# Reshaping a Nanobody Against 8-oxo-dGTP Diphosphatase

The target was 8-oxo-dGTP diphosphatase from Solirubrobacter: MSAIASTRRTLRVARALVESDGCVLLVRRAAWDSLPGQWELPGGKIDRGERVLEGLAREVEEETGLMLADARHVSAREMISPRGNLVREHVYGAGAIGTVTLSDEHDAYAWVEDPFALELTDSAAAAFSLAS

The starting binder was this nanobody, numbered sequentially: QVQLVESGGGLVQAGGSLRLSCTASGRTDSIRFMAWFRQAPGKEREFLATVSWKFGSTYYMDSVKGRFTISRDKGKNTVYLQMDSLKPEDTAVYYCTALTFVGGWENYWGQGTQVTVSS

Backbone model:
């Protein structure tokens, strides 16, 4: 970090724990992406100027076609990215309206009772353990 | 409401072992996942391992895979962390967590138990 970075850059990320009938929604990263074939929660980076939930809803709709319902904040954590940026990751629990239609960012989806039966990214696995 | 109480921490020599326990009380039928985290002084909390409560499936971070084992006893509402081949770097306060679902997701944390590994 340079001396200018006394004004730390915070990257904001949000993920949705979408629940339906005892199952949670996971999406599989496309083969062309980093960590290909690993499963994650829908969501992503929050744009500058967006509120966190606004950005999460946008990312989920773009990725899955679903509209979040009754979203509530569950947890947040901070980490340092490999590039030295502070990353603040939020997890929201929610229901959803609609039928899943994936963008090209993901090549599969699953509603599962046991997410650990899938090969999760580390971030996704942590989300089932985070809610502070 | 779920309350969590950790135990089993203490002082141990490098290469040694400890078993941590975390007992849940209250609305324990709502528990979907339980997990262990740790926090060393001046460091961020580190996720270690989690277990699916209904199915017993587990996940481990690479930093502890092969040395730590998470397990649960549903009859005692207790999750365990067996820690083997301990290193001074494992010195931290260890916290258990429970993620519950009753019309919404909620998470609970225990008070923590200190583990100190001397060289």
């Amino acid at each position: 970090m340079s001396a200018i970075a006394s004004t730390r850059r915070t990257l904001r990320v949000a993920r949705a724990l979408v629940e339906s009938d005892g199952c949670v929604l996971l999406v599989r990263r496309a083969a062309w992406d980093s960590l290909p074939g690993q499963w994650e929660l829908p969501g992503g980076k929050i744009d500058r100027g967006e509120r966190v939930l606004e950005g999460l809803a946008r990312e989920v709709e773009e990725e899955t076609g679903l509209m979040l319902a009754d979203a509530r904040h569950v947890s947040a954590r901070e980490m340092i990215s490999p590039r030295g940026n502070l990353v603040r990751e939020h997890v929201y629990g929610a229901g959803a309206i609609g039928t899943v239609t994936l963008s090209d960012e993901h090549d599969a989806y699953a509603w599962v009772e046991d997410p650990f039966a899938l090969e999760l990214t580390d971030s996704a696995a942590a989300a089932f353990s985070l809610a502070s | 409401q779920v309350q969590l109480v950790e135990s089993g921490g203490g002082l141990v020599q490098a290469g040694g072992s400890l078993r941590l326990s975390c007992t849940a009380s209250g609305r324990t039928d709502s528990i979907r996942f339980m997990a262990w985290f740790r926090q060393a002084p001046g460091k961020e909390r580190e996720f270690l391992a989690t277990v699916s409560w209904k199915f017993g499936s587990t996940y481990y971070m690479d930093s502890v895979k092969g040395r730590f084992t998470i397990s649960r006893d549903k009859g005692k509402n207790t999750v365990y962390l067996q820690m083997d081949s301990l290193k001074p770097e494992d010195t931290a306060v260890y916290y258990c967590t429970a993620l519950t679902f009753v019309g919404g997701w909620e998470n609970y944390w225990g008070q923590g138990t200190q583990v100190t590994v001397s060289s």

All structures and binding effects described here were predicted by computation, not measured.

## CDR1 and CDR3

The first variant changed binder phenylalanine 33 to isoleucine and asparagine 107 to tryptophan. Phe33 had rested against target Pro115, Phe116 and Phe128, and Asn107 against target Leu130. Computed binding was far weaker than at the start. No reliable complex emerged, and neither substitution could be blamed alone.

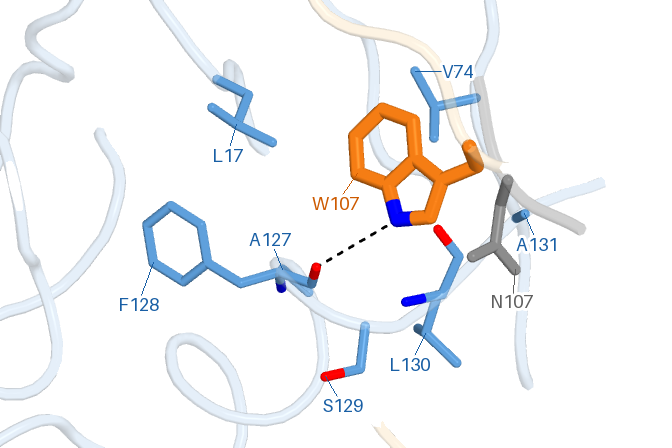
Asparagine 107 to tryptophan, with the old side chain gray, the new one orange, and target residues including Phe128 and Leu130 blue. Here and below, any dashes link polar atoms that lie close in one sampled model; the text counts only contacts that most of the models share.

Glycine 104 to serine altered a position with no stable target contact. For binding, this was predicted to be roughly neutral, and the starting design remained the current lead. Ser104 touched and hydrogen-bonded to target Arg72, perhaps gaining only enough to pay for displacing water.

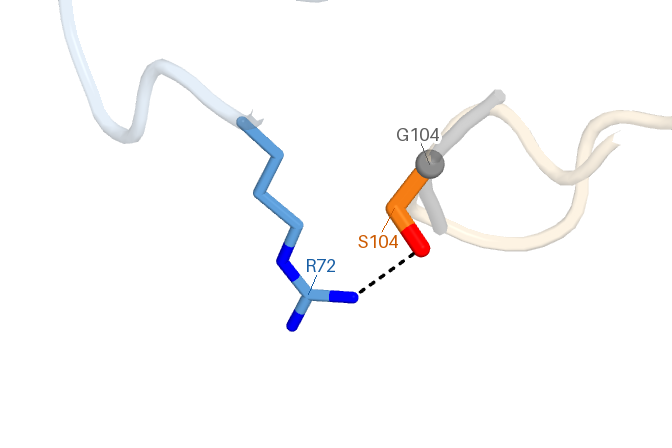
Glycine 104 to serine, beside target Arg72.

## CDR2 and the target surface around Phe116

Tyrosine 59 to glycine removed a ring that contacted target Phe116, Asp122 and Ala125, along with a hydrogen bond to Asp122. With it, the binder was expected to bind less avidly. Its placement became uncertain, plausibly because glycine replaced none of those interactions.

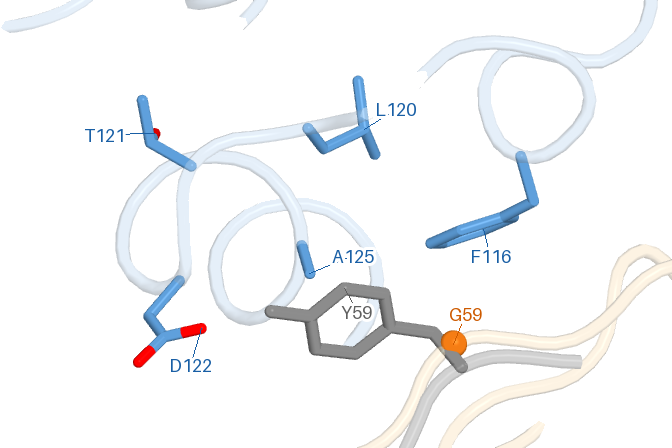
Tyrosine 59 to glycine, with target Phe116, Asp122 and Ala125.

Threonine 50 to glycine deleted a side chain that lay against target Phe116 and hydrogen-bonded to target Ser129. The computation gave tighter binding, and this variant became the current lead. Gly50 only grazed Phe116, and binder Tyr59 lost its contact with that ring. These losses did not explain the gain, though relief of crowding might.

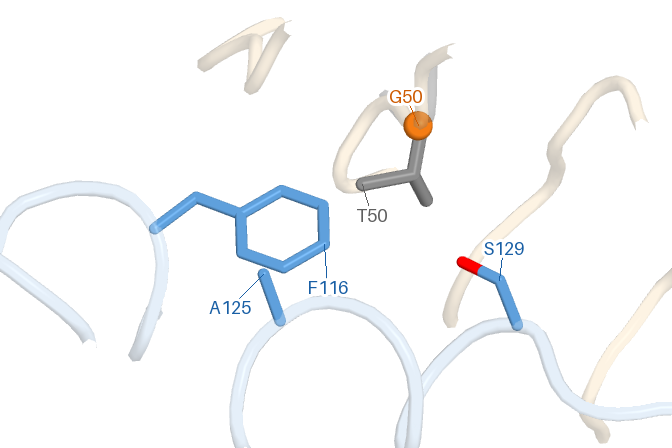
Threonine 50 to glycine, with target Phe116, Ala125 and Ser129.

Glycine 50 to glutamate then placed a charged side chain where the current lead just brushed target Phe116. For predicted binding, this was severely detrimental. No dependable arrangement was found, possibly because a carboxylate is costly to bury beside an aromatic ring.

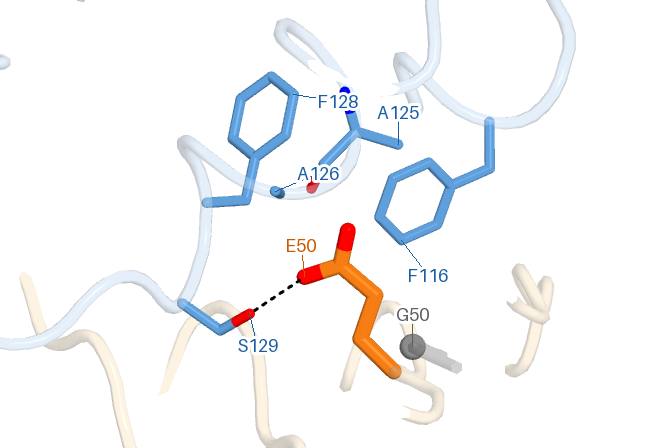
Glycine 50 to glutamate, near target Phe116, Phe128 and Ser129.

Valine 51 to proline replaced a neighbour that also scarcely reached target Phe116. With proline, the binder was predicted to bind far less avidly. The complex could not be modelled confidently; proline, which restricts the backbone and lacks an amide hydrogen, may have distorted CDR2.

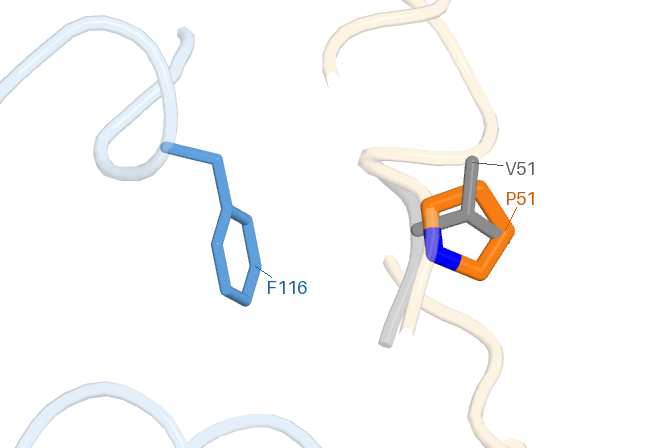
Valine 51 to proline, near target Phe116.

Serine 52 to arginine replaced a hydroxyl that, in the current lead, hydrogen-bonded to target Asp114. The computed result was much weaker binding, with no trustworthy placement. Although arginine can pair with aspartate, it was probably too long for this space.

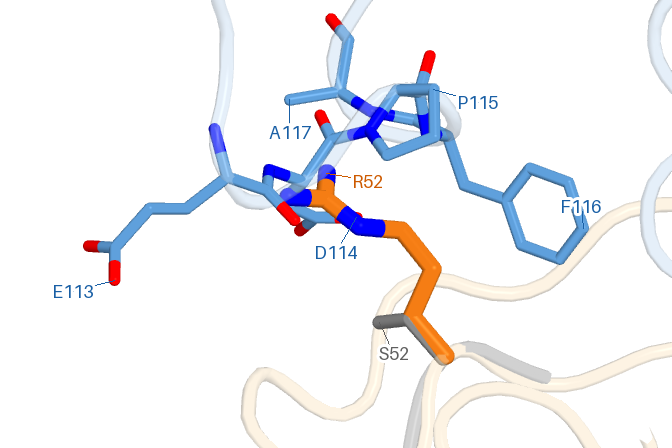
Serine 52 to arginine, overlaid on the earlier pose near target Glu113, Asp114 and Phe116.

Serine 52 to isoleucine exchanged the same hydrogen bond for a branched hydrocarbon. For binding, this was modelled as strongly detrimental. The complex was again unresolved, and either added bulk or the missing hydroxyl could have been responsible.

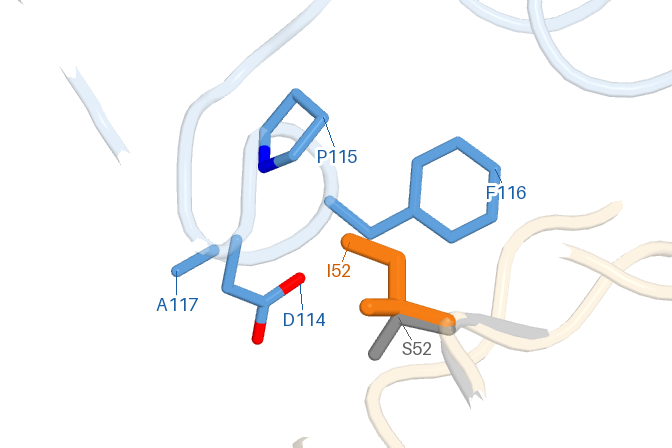
Serine 52 to isoleucine, overlaid on the earlier pose near target Asp114 and Phe116.

## Aromatic and polar contacts across the loops

Leucine 99 to phenylalanine enlarged a CDR3 residue that leaned on target Phe128. With the ring, the binder was expected to hold the target far less tightly. No convincing pose emerged, suggesting that a rigid ring did not fit where leucine had.

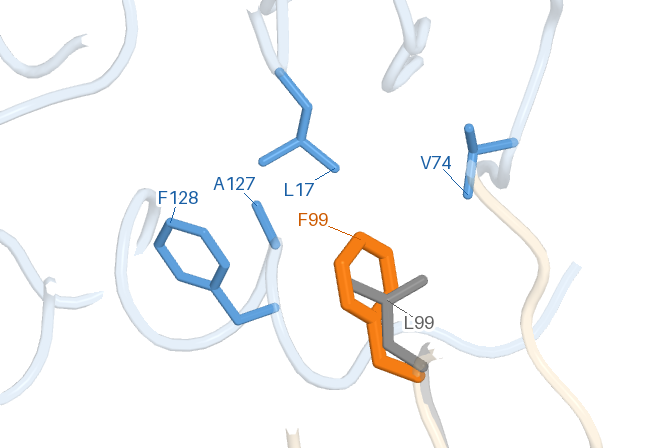
Leucine 99 to phenylalanine, overlaid on the earlier pose near target Leu17, Val74 and Phe128.

Another variant combined tyrosine 59 to glycine with phenylalanine 101 to tyrosine. Binder Tyr59 had touched target Ala125 and hydrogen-bonded to target Asp122, while binder Phe101 lay against target Glu19. Binding was computed to be weaker. Tyr101 added a hydrogen bond to Glu19, but Gly59 merely skimmed target Phe116. Losing Tyr59 was the likelier cause, since that alone had hurt the starting design.

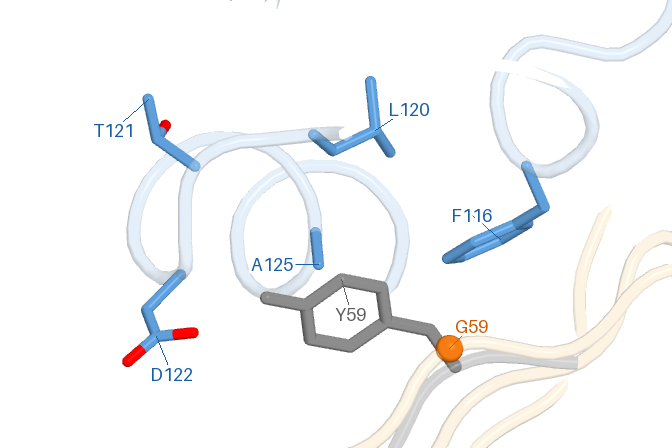
Tyrosine 59 to glycine, with target Phe116, Leu120, Asp122 and Ala125.

Arginine 32 to tyrosine replaced a CDR1 residue hydrogen-bonded to the backbone of target Gly22. For binding, the prediction was unfavorable. Tyr32 met target Val24 and hydrogen-bonded to the backbone of target Glu113, while binder Tyr59 regained target Phe116. Losing a positive charge near acidic target residues may have outweighed these additions.

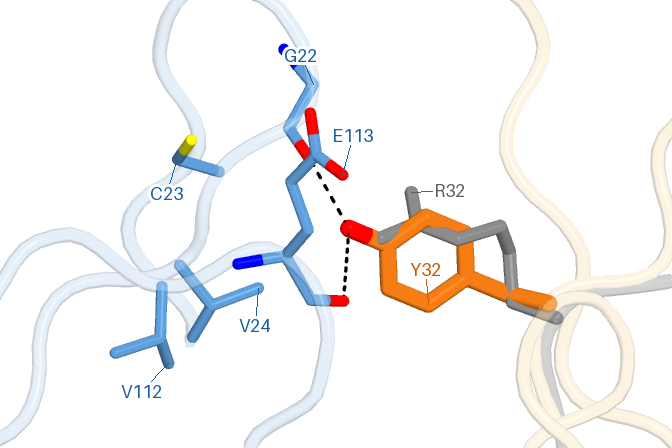
Arginine 32 to tyrosine, with target Gly22, Val24 and Glu113.

Serine 52 to threonine added a methyl group while keeping a hydroxyl at the position bonded to target Asp114. With threonine, the binder was predicted to bind much less avidly, and it found no reliable position. As arginine and isoleucine had fared similarly, size seemed the common problem.

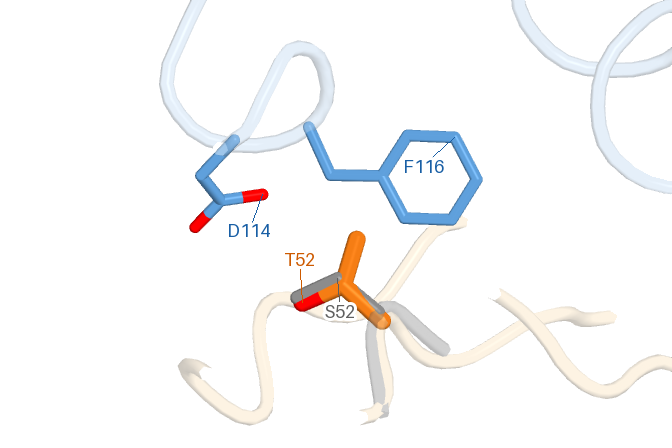
Serine 52 to threonine, overlaid on the earlier pose near target Asp114 and Phe116.

Glycine 50 to methionine came with phenylalanine 101 to arginine, at positions that respectively grazed target Phe116 and contacted target Glu19. The pair gave far weaker computed binding and no credible complex. Their effects were not separated, but the earlier glutamate result suggested little room at binder position 50.

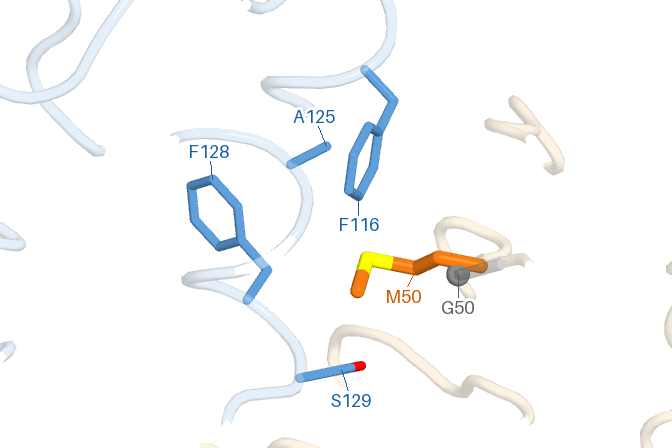
Glycine 50 to methionine, near target Phe116, Phe128 and Ser129.

## Around CDR3

Asparagine 107 to valine replaced a residue that now touched target Ala131 and hydrogen-bonded to the backbone of target Leu130. For modelled binding, it was about neutral and was not kept. Val107 nestled against both residues, apparently trading a polar bond for comparable nonpolar contact.

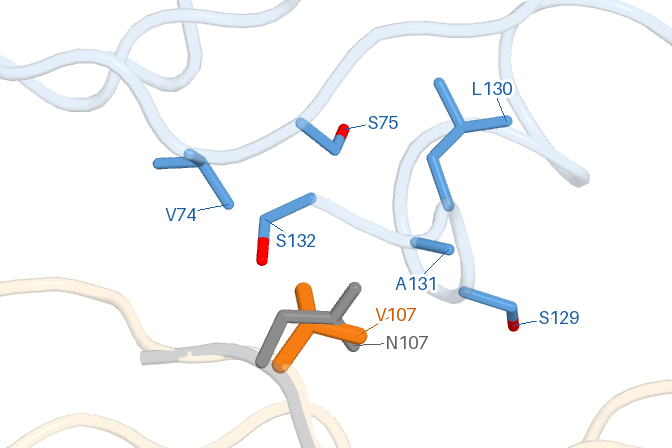
Asparagine 107 to valine, near target Leu130 and Ala131.

Phenylalanine 101 to tryptophan enlarged the ring beside target Glu19. With it, the binder was expected to bind much as before, so the current lead stood. Trp101 touched the same residue, and its extra surface seemingly found no new partner.

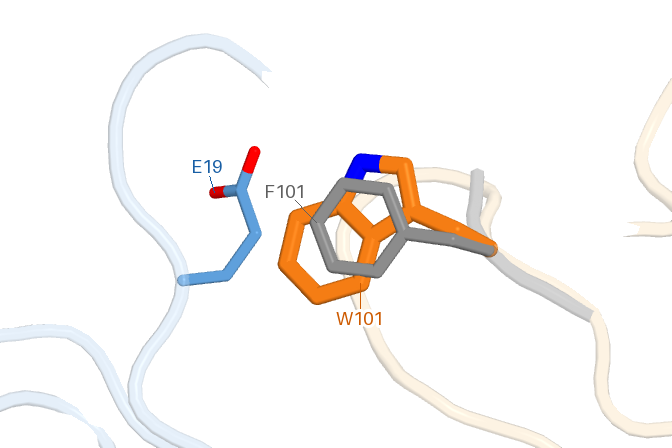
Phenylalanine 101 to tryptophan, beside target Glu19.

Methionine 34 to leucine accompanied tryptophan 105 to glutamate. Binder Met34, in CDR1, had no persistent target contact, whereas Trp105 lay among target Leu17, Glu19, Val24, Val74 and Gly93 and hydrogen-bonded to the Leu17 backbone. Computed binding fell sharply, leaving no well-defined complex. Swapping a broad ring for a negative charge near Glu19 was the probable cause, although neither substitution was tested alone.

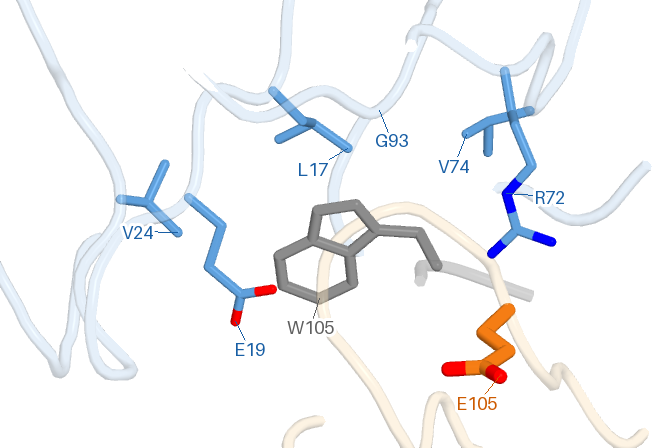
Tryptophan 105 to glutamate, among target Leu17, Glu19, Val24 and Val74.

## Loop contacts near target Phe116 and Glu19

Phenylalanine 33 to leucine was paired with phenylalanine 101 to leucine. The first ring had contacted target Pro115, Phe116 and Phe128, and the second target Glu19. For binding, the pair was predicted to be beneficial, and both joined Gly50 in the current lead. Leu33 kept the same partners, Leu101 added target Gly22, and binder Tyr59 recovered target Phe116. Smaller hydrophobic side chains may have let the surfaces settle together, but neither earned the credit alone.

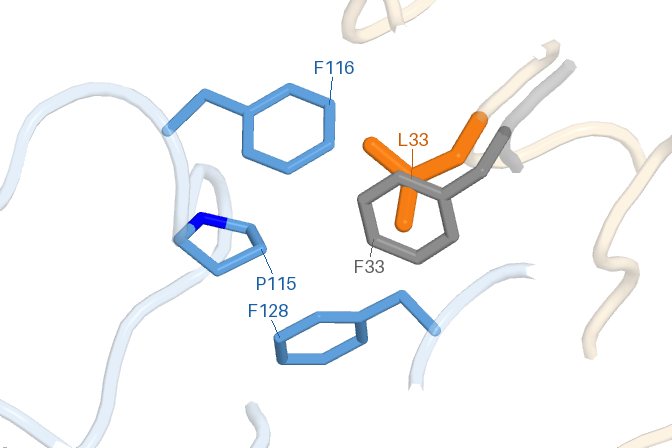
Phenylalanine 33 to leucine, with target Pro115, Phe116 and Phe128.

Serine 57 to threonine altered a CDR2 residue that hydrogen-bonded to target Asp114 and touched target Phe116. With it, the binder was predicted to bind more avidly, and the variant became the current lead. Thr57 itself made no lasting contact, but the binder shifted. Binder Arg32 and Glu44 formed salt bridges with target Asp114 and Arg88, respectively. Meanwhile, binder Leu33 left target Phe128, binder Phe47 left target Ala125, and binder Ser52 lost its bond to Asp114. The gain probably came from this repositioning, though the contacts did not reveal why threonine prompted it.

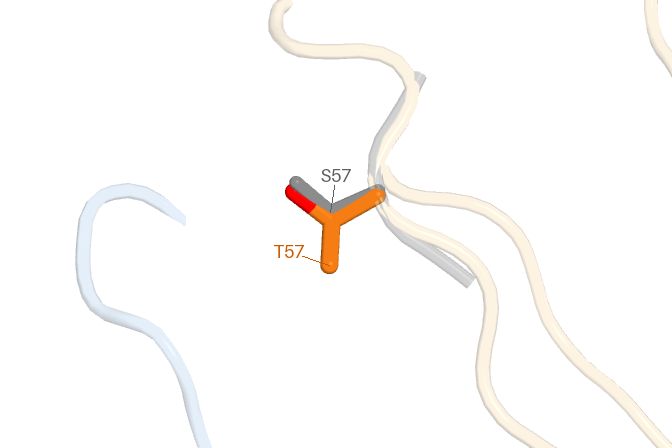
Serine 57 to threonine, with the old binder overlaid on the new pose.

## The whole interface

The best design carried Leu33, Gly50, Thr57 and Leu101: QVQLVESGGGLVQAGGSLRLSCTASGRTDSIRLMAWFRQAPGKEREFLAGVSWKFGTTYYMDSVKGRFTISRDKGKNTVYLQMDSLKPEDTAVYYCTALTLVGGWENYWGQGTQVTVSS

Its predicted binding was far better than that of the starting nanobody, and its interface was modelled with moderate confidence.

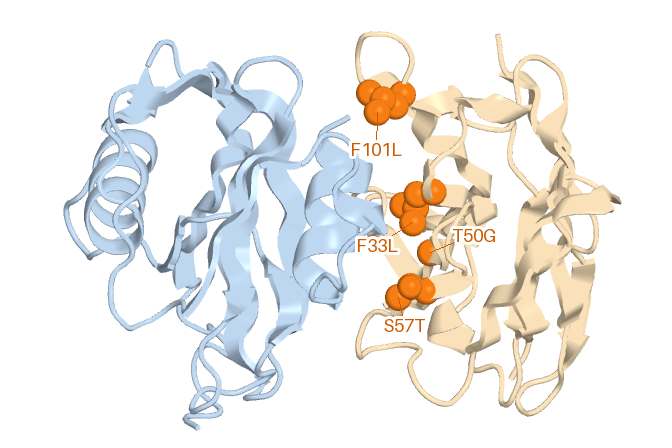
The final complex, with the target pale blue, the binder pale orange, and side chains that differ from the start as orange spheres.

The predictions favored a binder that covered the target's hydrophobic helical surface. Binder Leu33, Phe55, Leu99 and Trp105 gathered around target Phe116, with the last two also reaching target Phe128. Binder Tyr59 covered target Leu120 and Ala125, while framework Phe37 and Phe47 lay along target Ala126, Ser129 and Leu130. Complementary charges completed the interface, with binder Arg32, Glu44 and Lys65 pairing with target Asp114, Arg88 and Asp122, respectively.

On the binder, the predictions favored glycine at 50, serine at 52, threonine at 57, leucine at 99, leucines together at 33 and 101, and retained aromatics at 59 and probably 105. Positions 101, 104 and 107 tolerated some variation. At least before the pose shifted, the predictions argued against long side chains at 50, anything larger than serine at 52, proline at 51, phenylalanine at 99 and tyrosine at 32. Overall, a good fit appeared to matter more than an extra hydrogen bond.